The starting design is a nanobody set against a putative Fis-like DNA-binding protein from Betaproteobacteria. All structures and binding effects here are computed and still await experimental testing.

Target sequence: MSKQSIDECVKDSLQTYFEDLRGIEPDGLYDLIVKAVERPMLELVMNKAGNNQSRAAQWLGLNRNTLRKKLLEHRLLAD

Starting nanobody: QVQLQESGGGLVQPGGSLRLSCAASGSVFFDSAVGWYRQAPGKQREPVAISSTEDGTNYAEPVKGRFTISRDNAQNKVYLQMNSLKPEDTAVYYCWLFDFTRPRSSWGQGTQVTVSS

In silico complex, binder last:
């Protein structure tokens, strides 16, 4: 099986993460997972939208200011 | 592939301090868990300090209150401030990064920390 569904990838990554922690309690896990998924989504959508933030925000269902904040946090927006 | 490079190791007396630094290339720390592991001679590599987000941190029990992890997402660096060092802290310290979009962790080459009189 060469491809995994999104849910399988998330479960496999979480299992690996817990194994790496070796009993250290996780903290901030929700944000970590959401941010990790956000980056590739934002990269692709911005590329398809021709780097037009207003268009990408419409497509994503986000406020433009929210999208801009996420793009800056992920360093997907130049100075 | 993410490449990690540690620095700041060395020889220090018990009770002393060291600050480890790790620089990453090819990654964005904002969406990754980063941290420090250590391996003493003859022992398994063990986690020391994990920063899962800017505010999410956890520490192994033997280092709580003495070690502080911090991260600089803008420069892709993670730091470990080690205070009140003890001989049992002697180990090779490895920088670690986990990106949930990838199947495996990234590791640095390690930096030696030796606590001895």
């Amino acid at each position: 099986m060469s491809k995994q569904s999104i849910d399988e990838c998330v479960k496999d990554s979480l299992q690996t993460y817990f194994e790496d922690l070796r009993g250290i309690e996780p903290d901030g896990l929700y944000d970590l997972i959401v941010k990790a998924v956000e980056r590739p989504m934002l990269e692709l959508v911005m590329n398809k939208a021709g780097n037009n933030q207003s268009r990408a925000a419409q497509w994503l269902g986000l406020n433009r200011n929210t999208l801009r904040k996420k793009l800056l946090e992920h360093r997907l927006l130049a100075d | 592939q993410v490449q990690l490079q540690e620095s700041g190791g060395g020889l220090v007396q018990p009770g002393g301090s060291l600050r480890l630094s790790c620089a990453a290339s090819g990654s964005v720390f904002f969406d990754s868990a980063v941290g420090w592991y250590r391996q003493a001679p003859g022992k398994q590599r063990e986690p020391v300090a994990i920063s899962s987000t800017e505010d999410g941190t956890n520490y192994a029990e033997p280092v709580k209150g003495r070690f502080t992890i911090s991260r600089d997402n803008a420069q892709n660096k993670v730091y470990l401030q080690m205070n009140s060092l003890k001989p049992e802290d002697t180990a090779v310290y490895y920088c670690w990064l986990f990106d949930f979009t990838r199947p495996r962790s990234s590791w640095g080459q390690g930096t030696q920390v030796t606590v001895s009189s």

Numbering runs sequentially along each chain. The nanobody's CDR3 lies against the target's helices, with Trp96, Phe98 and Phe100 gathered around target Tyr17. CDR2 follows the target loop from Ile24 to Gly28, while CDR1 meets target Lys35, Arg39, Glu73 and His74. Each trial mutates the working design, the best nanobody so far, and is compared with it.

Incorporating F30I and I50Y in trial 1 is predicted to reduce affinity. Originally, Phe30 in CDR1 rests against target Lys35, Glu73 and His74, and Ile50 in CDR2 against target Leu21. The variant cannot be placed reliably, so lost aromatic surface and added bulk are both only possible causes.

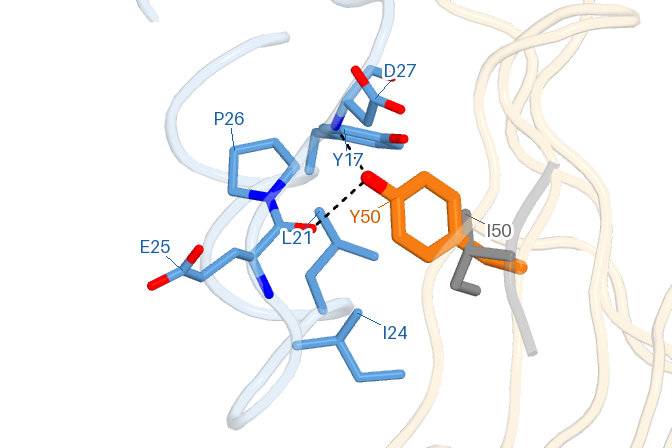
I50Y near target Leu21 and Ile24, with the old side chain gray, the new one orange and target residues blue. Each close-up shows one of several predicted models, with close polar atoms joined by dashes; the text follows the consensus of the predictions, so the two can differ.

With D55F and S105W in trial 2, predicted affinity is compromised. Asp55 only grazes target Asp27, but Ser105 hydrogen-bonds to target Asp20. Tryptophan may fit that polar spot poorly, though the variant's position is too uncertain to tell.

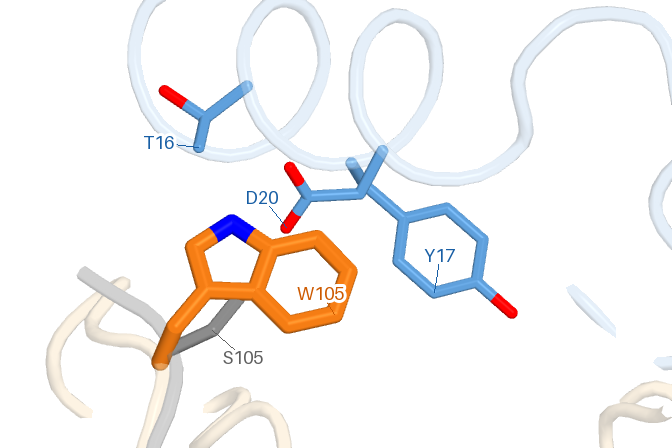
S105W near target Tyr17 and Asp20, with the variant laid onto the earlier design's pose.

The sequence containing N58S and T101L, in trial 3, is predicted to bind far more tightly. Asn58 touches target Ile24 and hydrogen-bonds to the Glu25 backbone; serine gives up the former but bonds to the backbones of both Glu25 and Asp27. In CDR3, leucine extends threonine's contact with target Ala36 to Pro40. Better polar fit and more hydrophobic burial plausibly outweigh a lost salt bridge from binder Asp99 to target Arg39. Both mutations enter the working design.

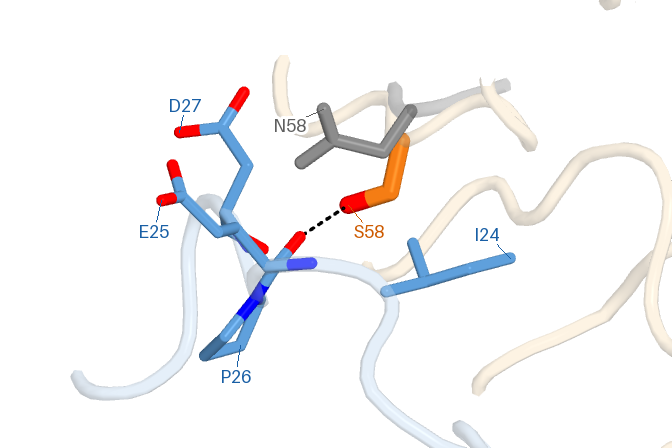
N58S beside target Ile24, Glu25 and Asp27.

Adding T57R and S58K in trial 4 is expected to lower affinity. Lys58 forms a salt bridge with target Glu25, but serine's two hydrogen bonds disappear, as does the backbone bond from position 57 to target Asp27. An exposed charge pair seems a poor trade for these bonds.

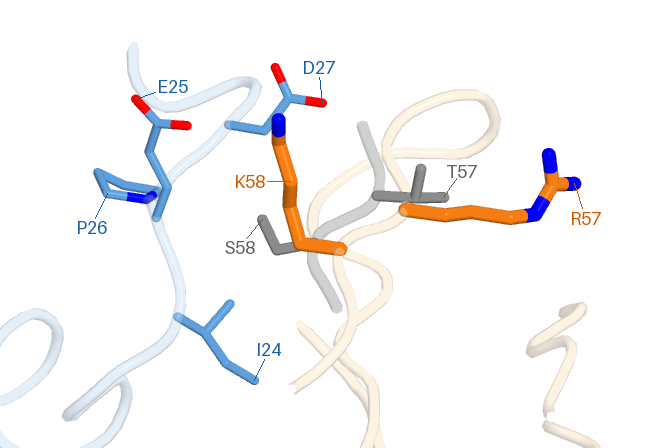
S58K and T57R beside target Glu25 and Asp27.

Predicted affinity falls sharply with S32W and S58D in trial 5, and no dependable binding geometry emerges. Ser32 only brushes target Leu32, and tryptophan may not fit there. Aspartate at 58 would lose serine's hydrogen-bond donor and bring negative charge to an already acidic target loop.

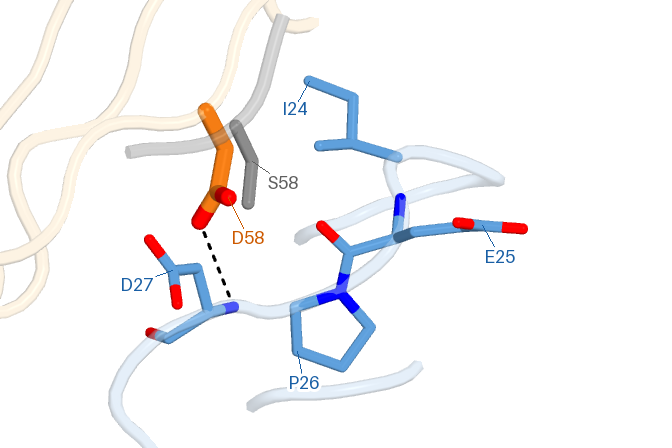
S58D beside target Glu25 and Asp27.

The trial 6 sequence, containing I50M and F98W, is predicted to bind more loosely. Methionine keeps isoleucine's contact with target Leu21. The larger ring at 98 stays on target Tyr17 but trades Thr16 for Ser13, and binder Trp96 loses target Asp20, suggesting a disturbed aromatic cluster.

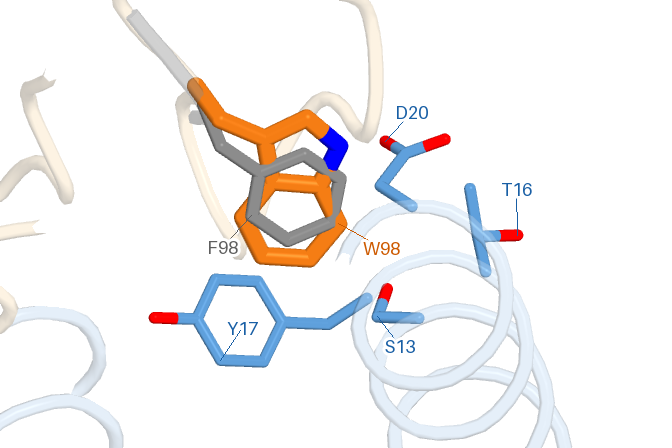
F98W among target Ser13, Thr16, Tyr17 and Asp20.

Incorporating T53Y and L101V in trial 7 is expected to reduce affinity. Tyr53 keeps threonine's contacts with target Asp31 and Leu32 and adds Lys35, which binder Phe30 loses. The shorter Val101 no longer reaches target Pro40, and binder Glu54 approaches the like-charged target Glu73. Either could offset the extra packing.

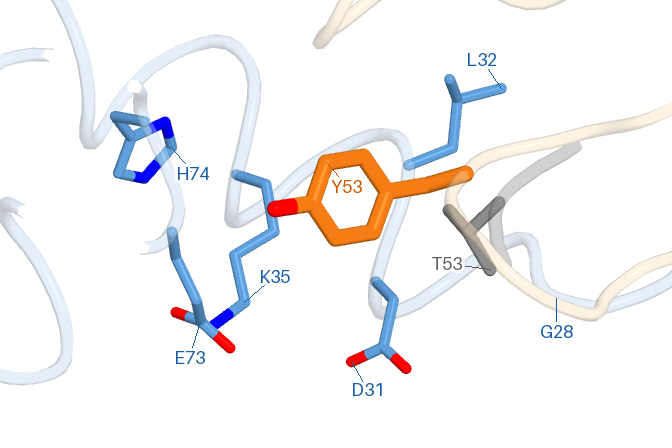
T53Y near target Asp31, Leu32 and Lys35.

For S32K and S52A in trial 8, predicted affinity is improved. Position 32 still just skims target Leu32, while Ala52 gives up serine's hydrogen bond to the target Asp27 backbone. Elsewhere, binder Val28 gains target Arg75 and Leu101 gains target Val37, but binder Asp31 loses its bonds to target Arg39 and His74. These contacts do not clearly explain the gain. Both mutations are carried forward.

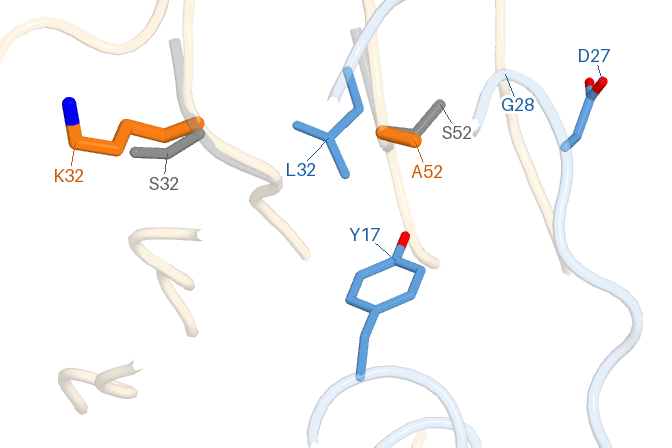
S52A and S32K near target Tyr17, Asp27 and Leu32.

The sequence with D55Y and S105T, in trial 9, is predicted to bind about as tightly as the working design, which is retained. Tyr55 extends a glancing contact with target Asp27 to Asp31 and Lys35, and Thr105 loses serine's hydrogen bond to target Asp20. That bond appears dispensable, unless other shifts compensate.

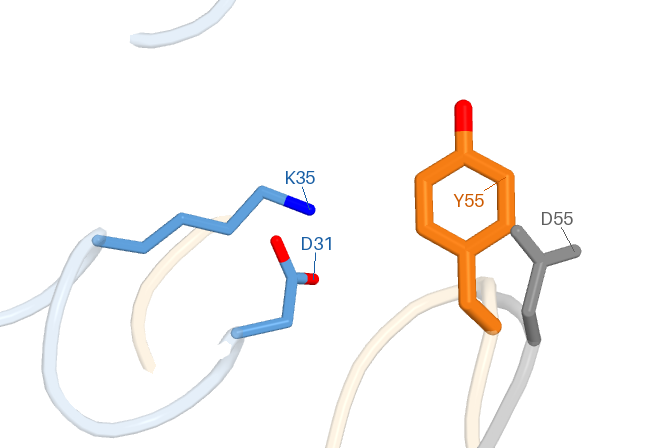
D55Y near target Asp31 and Lys35.

Introducing A52Q and F100V in trial 10 is expected to leave affinity about the same, so neither is kept. Where alanine makes only light contact, glutamine hydrogen-bonds to target Tyr17 and packs against Pro26, Asp27 and Leu32. Val100 keeps the backbone bond to target Ser13 but loses phenylalanine's reach to Val10 and Leu14. Gain and loss may cancel.

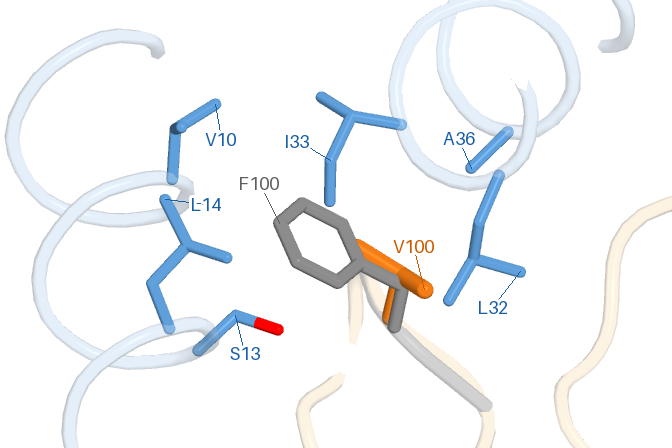
F100V among target Val10, Leu14, Ile33 and Ala36.

Modelled affinity declines with G56R and Y59F in trial 11. Position 59 remains marginal to target Ile24. Replacing the barely engaged glycine, Arg56 forms a salt bridge with target Asp27, yet binder Thr57 and Ser58 both lose their hydrogen bonds to that residue. As in trial 4, a new charge pair seems unable to repay them.

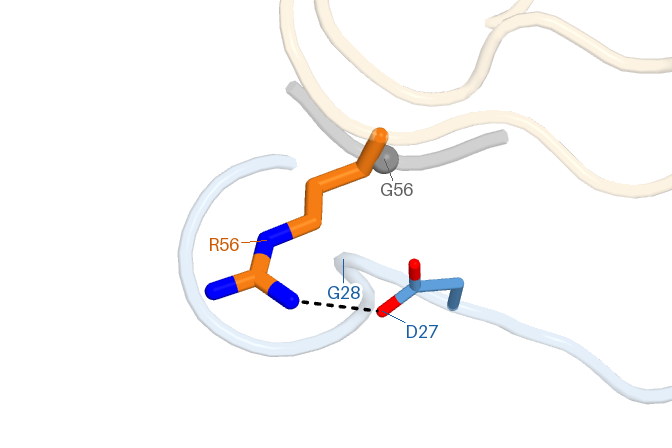
G56R beside target Asp27 and Gly28.

The sequence containing A52G and F100W, in trial 12, is predicted to bind far more loosely. Gly52, like alanine, makes little contact. Trp100 loses target Val10 and adds Tyr17, Leu29 and Leu32, but binder Ala33 comes off target Leu32 and Leu101 off target Val37. The bigger ring may displace its neighbors, and glycine may loosen CDR2.

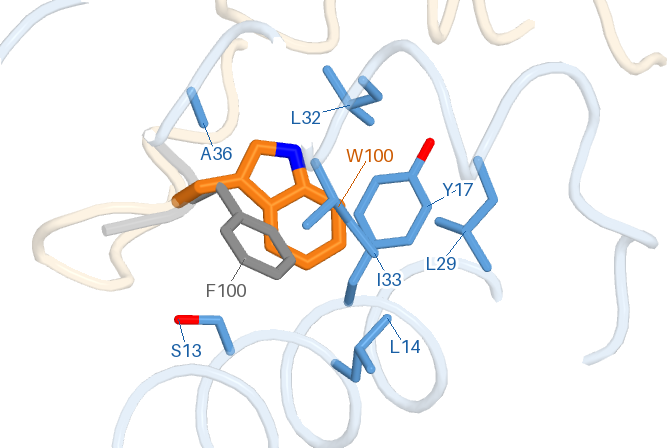
F100W among target Leu14, Tyr17, Leu29 and Leu32.

Incorporating A52L and D55E in trial 13 is expected to reduce affinity greatly. Position 55 still hardly meets target Asp27. Leu52 presses much more fully than alanine against target Tyr17, Pro26 through Leu29, and Leu32, while binder Ala33 and Thr53 both lose target Leu32. Since glutamine was tolerated in trial 10, branching or lack of polarity may matter more than size.

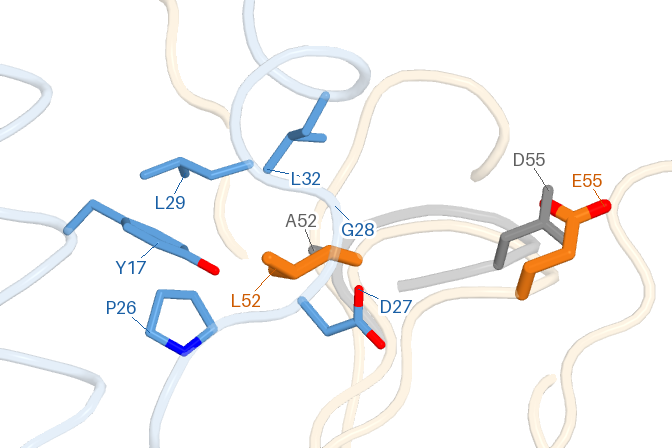
A52L and D55E near target Tyr17, Pro26, Asp27 and Leu32.

With Y59Q and F98Y in trial 14, predicted affinity is essentially unaltered, and the working design stays. Position 59 remains at the fringe of target Ile24. Tyr98 preserves phenylalanine's packing on target Thr16 and Tyr17 and adds a hydrogen bond to the Ser13 backbone, which may merely repay the cost of taking its hydroxyl out of water.

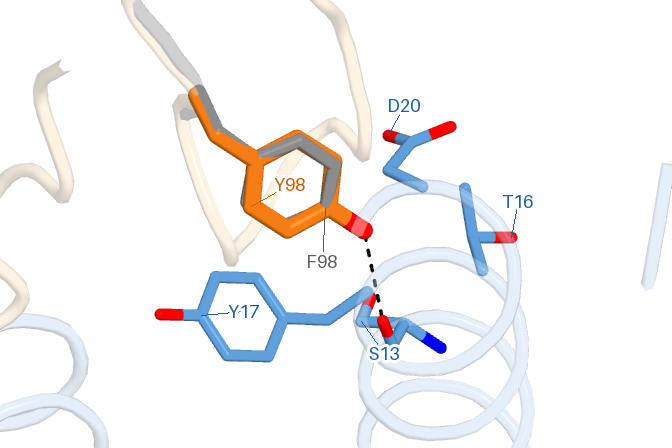
F98Y among target Ser13, Thr16 and Tyr17.

The trial 15 sequence, containing I50W and F100W, is predicted to bind much more weakly, with no credible docked arrangement. It enlarges both the side chain on target Leu21 and the one between target Leu14 and Ile33. Crowding is plausible, and this is the second large loss involving Trp100.

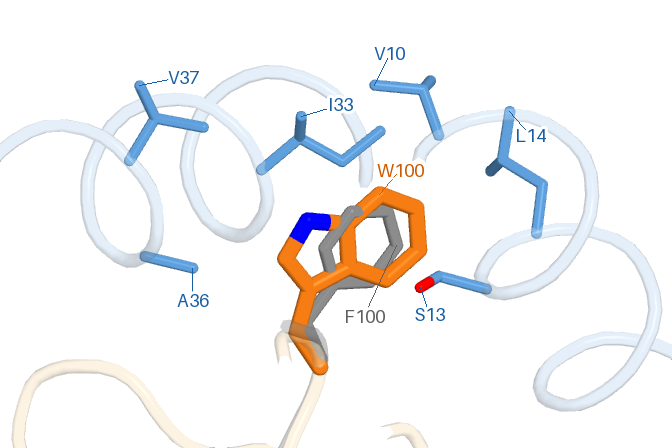
F100W near target Leu14, Ile33 and Ala36.

Adding V28I and D99H in trial 16 is expected to boost affinity. In CDR1, isoleucine keeps valine's contact with target Arg75 and also reaches His74, although binder Phe100 loses target Val10. Neither aspartate nor histidine at 99 has a lasting target contact. The added packing is the visible explanation, but removing a charge could also contribute. Both join the working design.

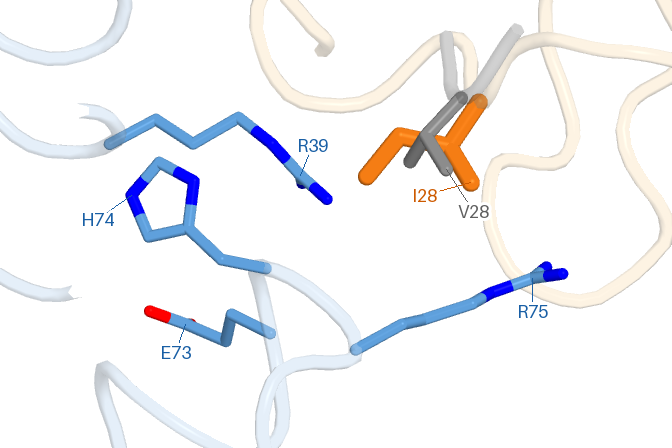
V28I near target His74 and Arg75.

Predicted affinity is severely compromised by D31L and G56K in trial 17, and the complex cannot be modelled with confidence. Binder Asp31 lies against target Lys35, a positive neighbor that leucine cannot complement. Lysine replaces the glycine next to target Asp27 and Gly28, perhaps disturbing CDR2 as arginine appeared to.

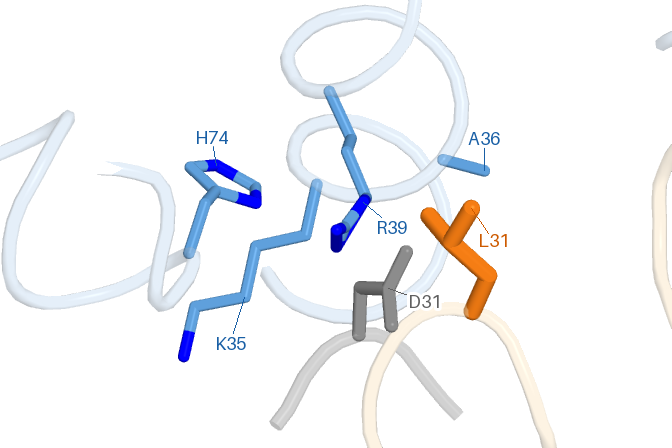
D31L near target Lys35 and Arg39.

The sequence containing D31E and I50V, in trial 18, is predicted to bind far more loosely. Val50 still meets target Leu21, but the longer acid at 31 moves from target Lys35 to Ala36, and binder Ile28 loses target His74 and Arg75. Preserving charge is apparently not enough to hold CDR1 in place.

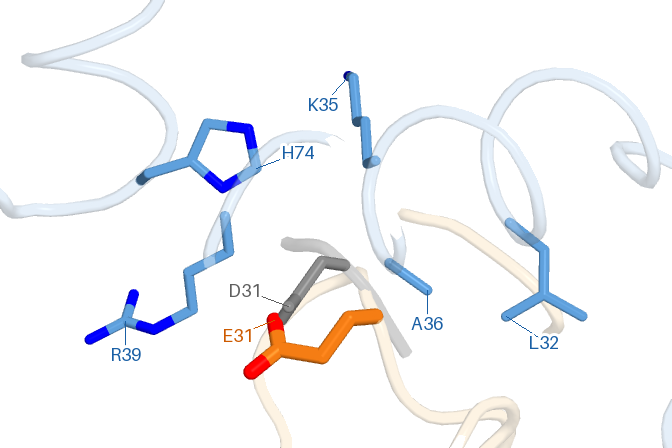
D31E near target Lys35, Ala36 and Arg39.

Incorporating I50S and T53L in trial 19 is expected to reduce affinity greatly. Serine would remove hydrophobic cover from target Leu21, while leucine may crowd threonine's place against target Asp31 and Leu32. With no trustworthy placement, both explanations remain tentative.

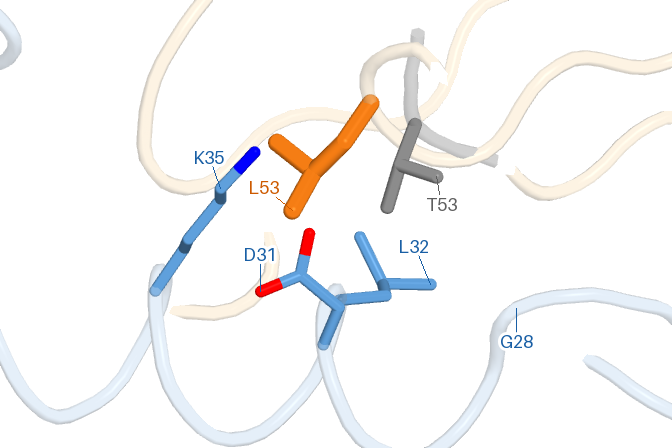
T53L near target Asp31 and Leu32, with the variant laid onto the earlier design's pose.

The best design is that of trial 16, carrying V28I, S32K, S52A, N58S, D99H and T101L. It is predicted to bind far better than the start, with moderate confidence in the modelled interface.

Final nanobody: QVQLQESGGGLVQPGGSLRLSCAASGSIFFDKAVGWYRQAPGKQREPVAISATEDGTSYAEPVKGRFTISRDNAQNKVYLQMNSLKPEDTAVYYCWLFHFLRPRSSWGQGTQVTVSS

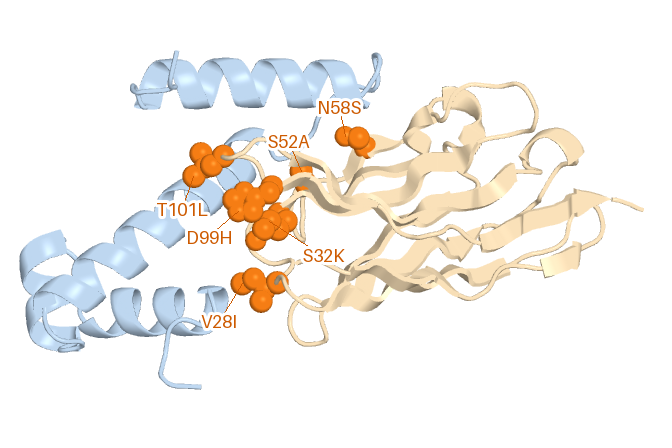
The final complex, with the target pale blue, the nanobody pale orange and side chains that differ from the start as orange spheres.

Because mutations came in pairs, preferences at single positions are inferences. On the target's helices, the predictions favor a fitted hydrophobic CDR3: Trp96 and phenylalanine or tyrosine at 98 on target Tyr17, Phe100 between target Leu14 and Ile33, and Leu101 reaching target Ala36, Val37 and Pro40. Along the target's acidic loop, they favor Gly56, Thr57 and Ser58, preserving hydrogen bonds to target Glu25 and Asp27, with alanine nearby at 52 and threonine at 53. Ile50 appears to suit target Leu21, as every variant replacing it fares worse. In CDR1, they favor Ile28 and Phe30 around target His74 and the short acid Asp31 beside target Lys35.

They disfavor tryptophan at 98 or 100, glycine or leucine at 52, and long basic side chains at 56 to 58. Extra contacts and salt bridges tend to bring no predicted benefit when they displace the packing and hydrogen bonds already in place.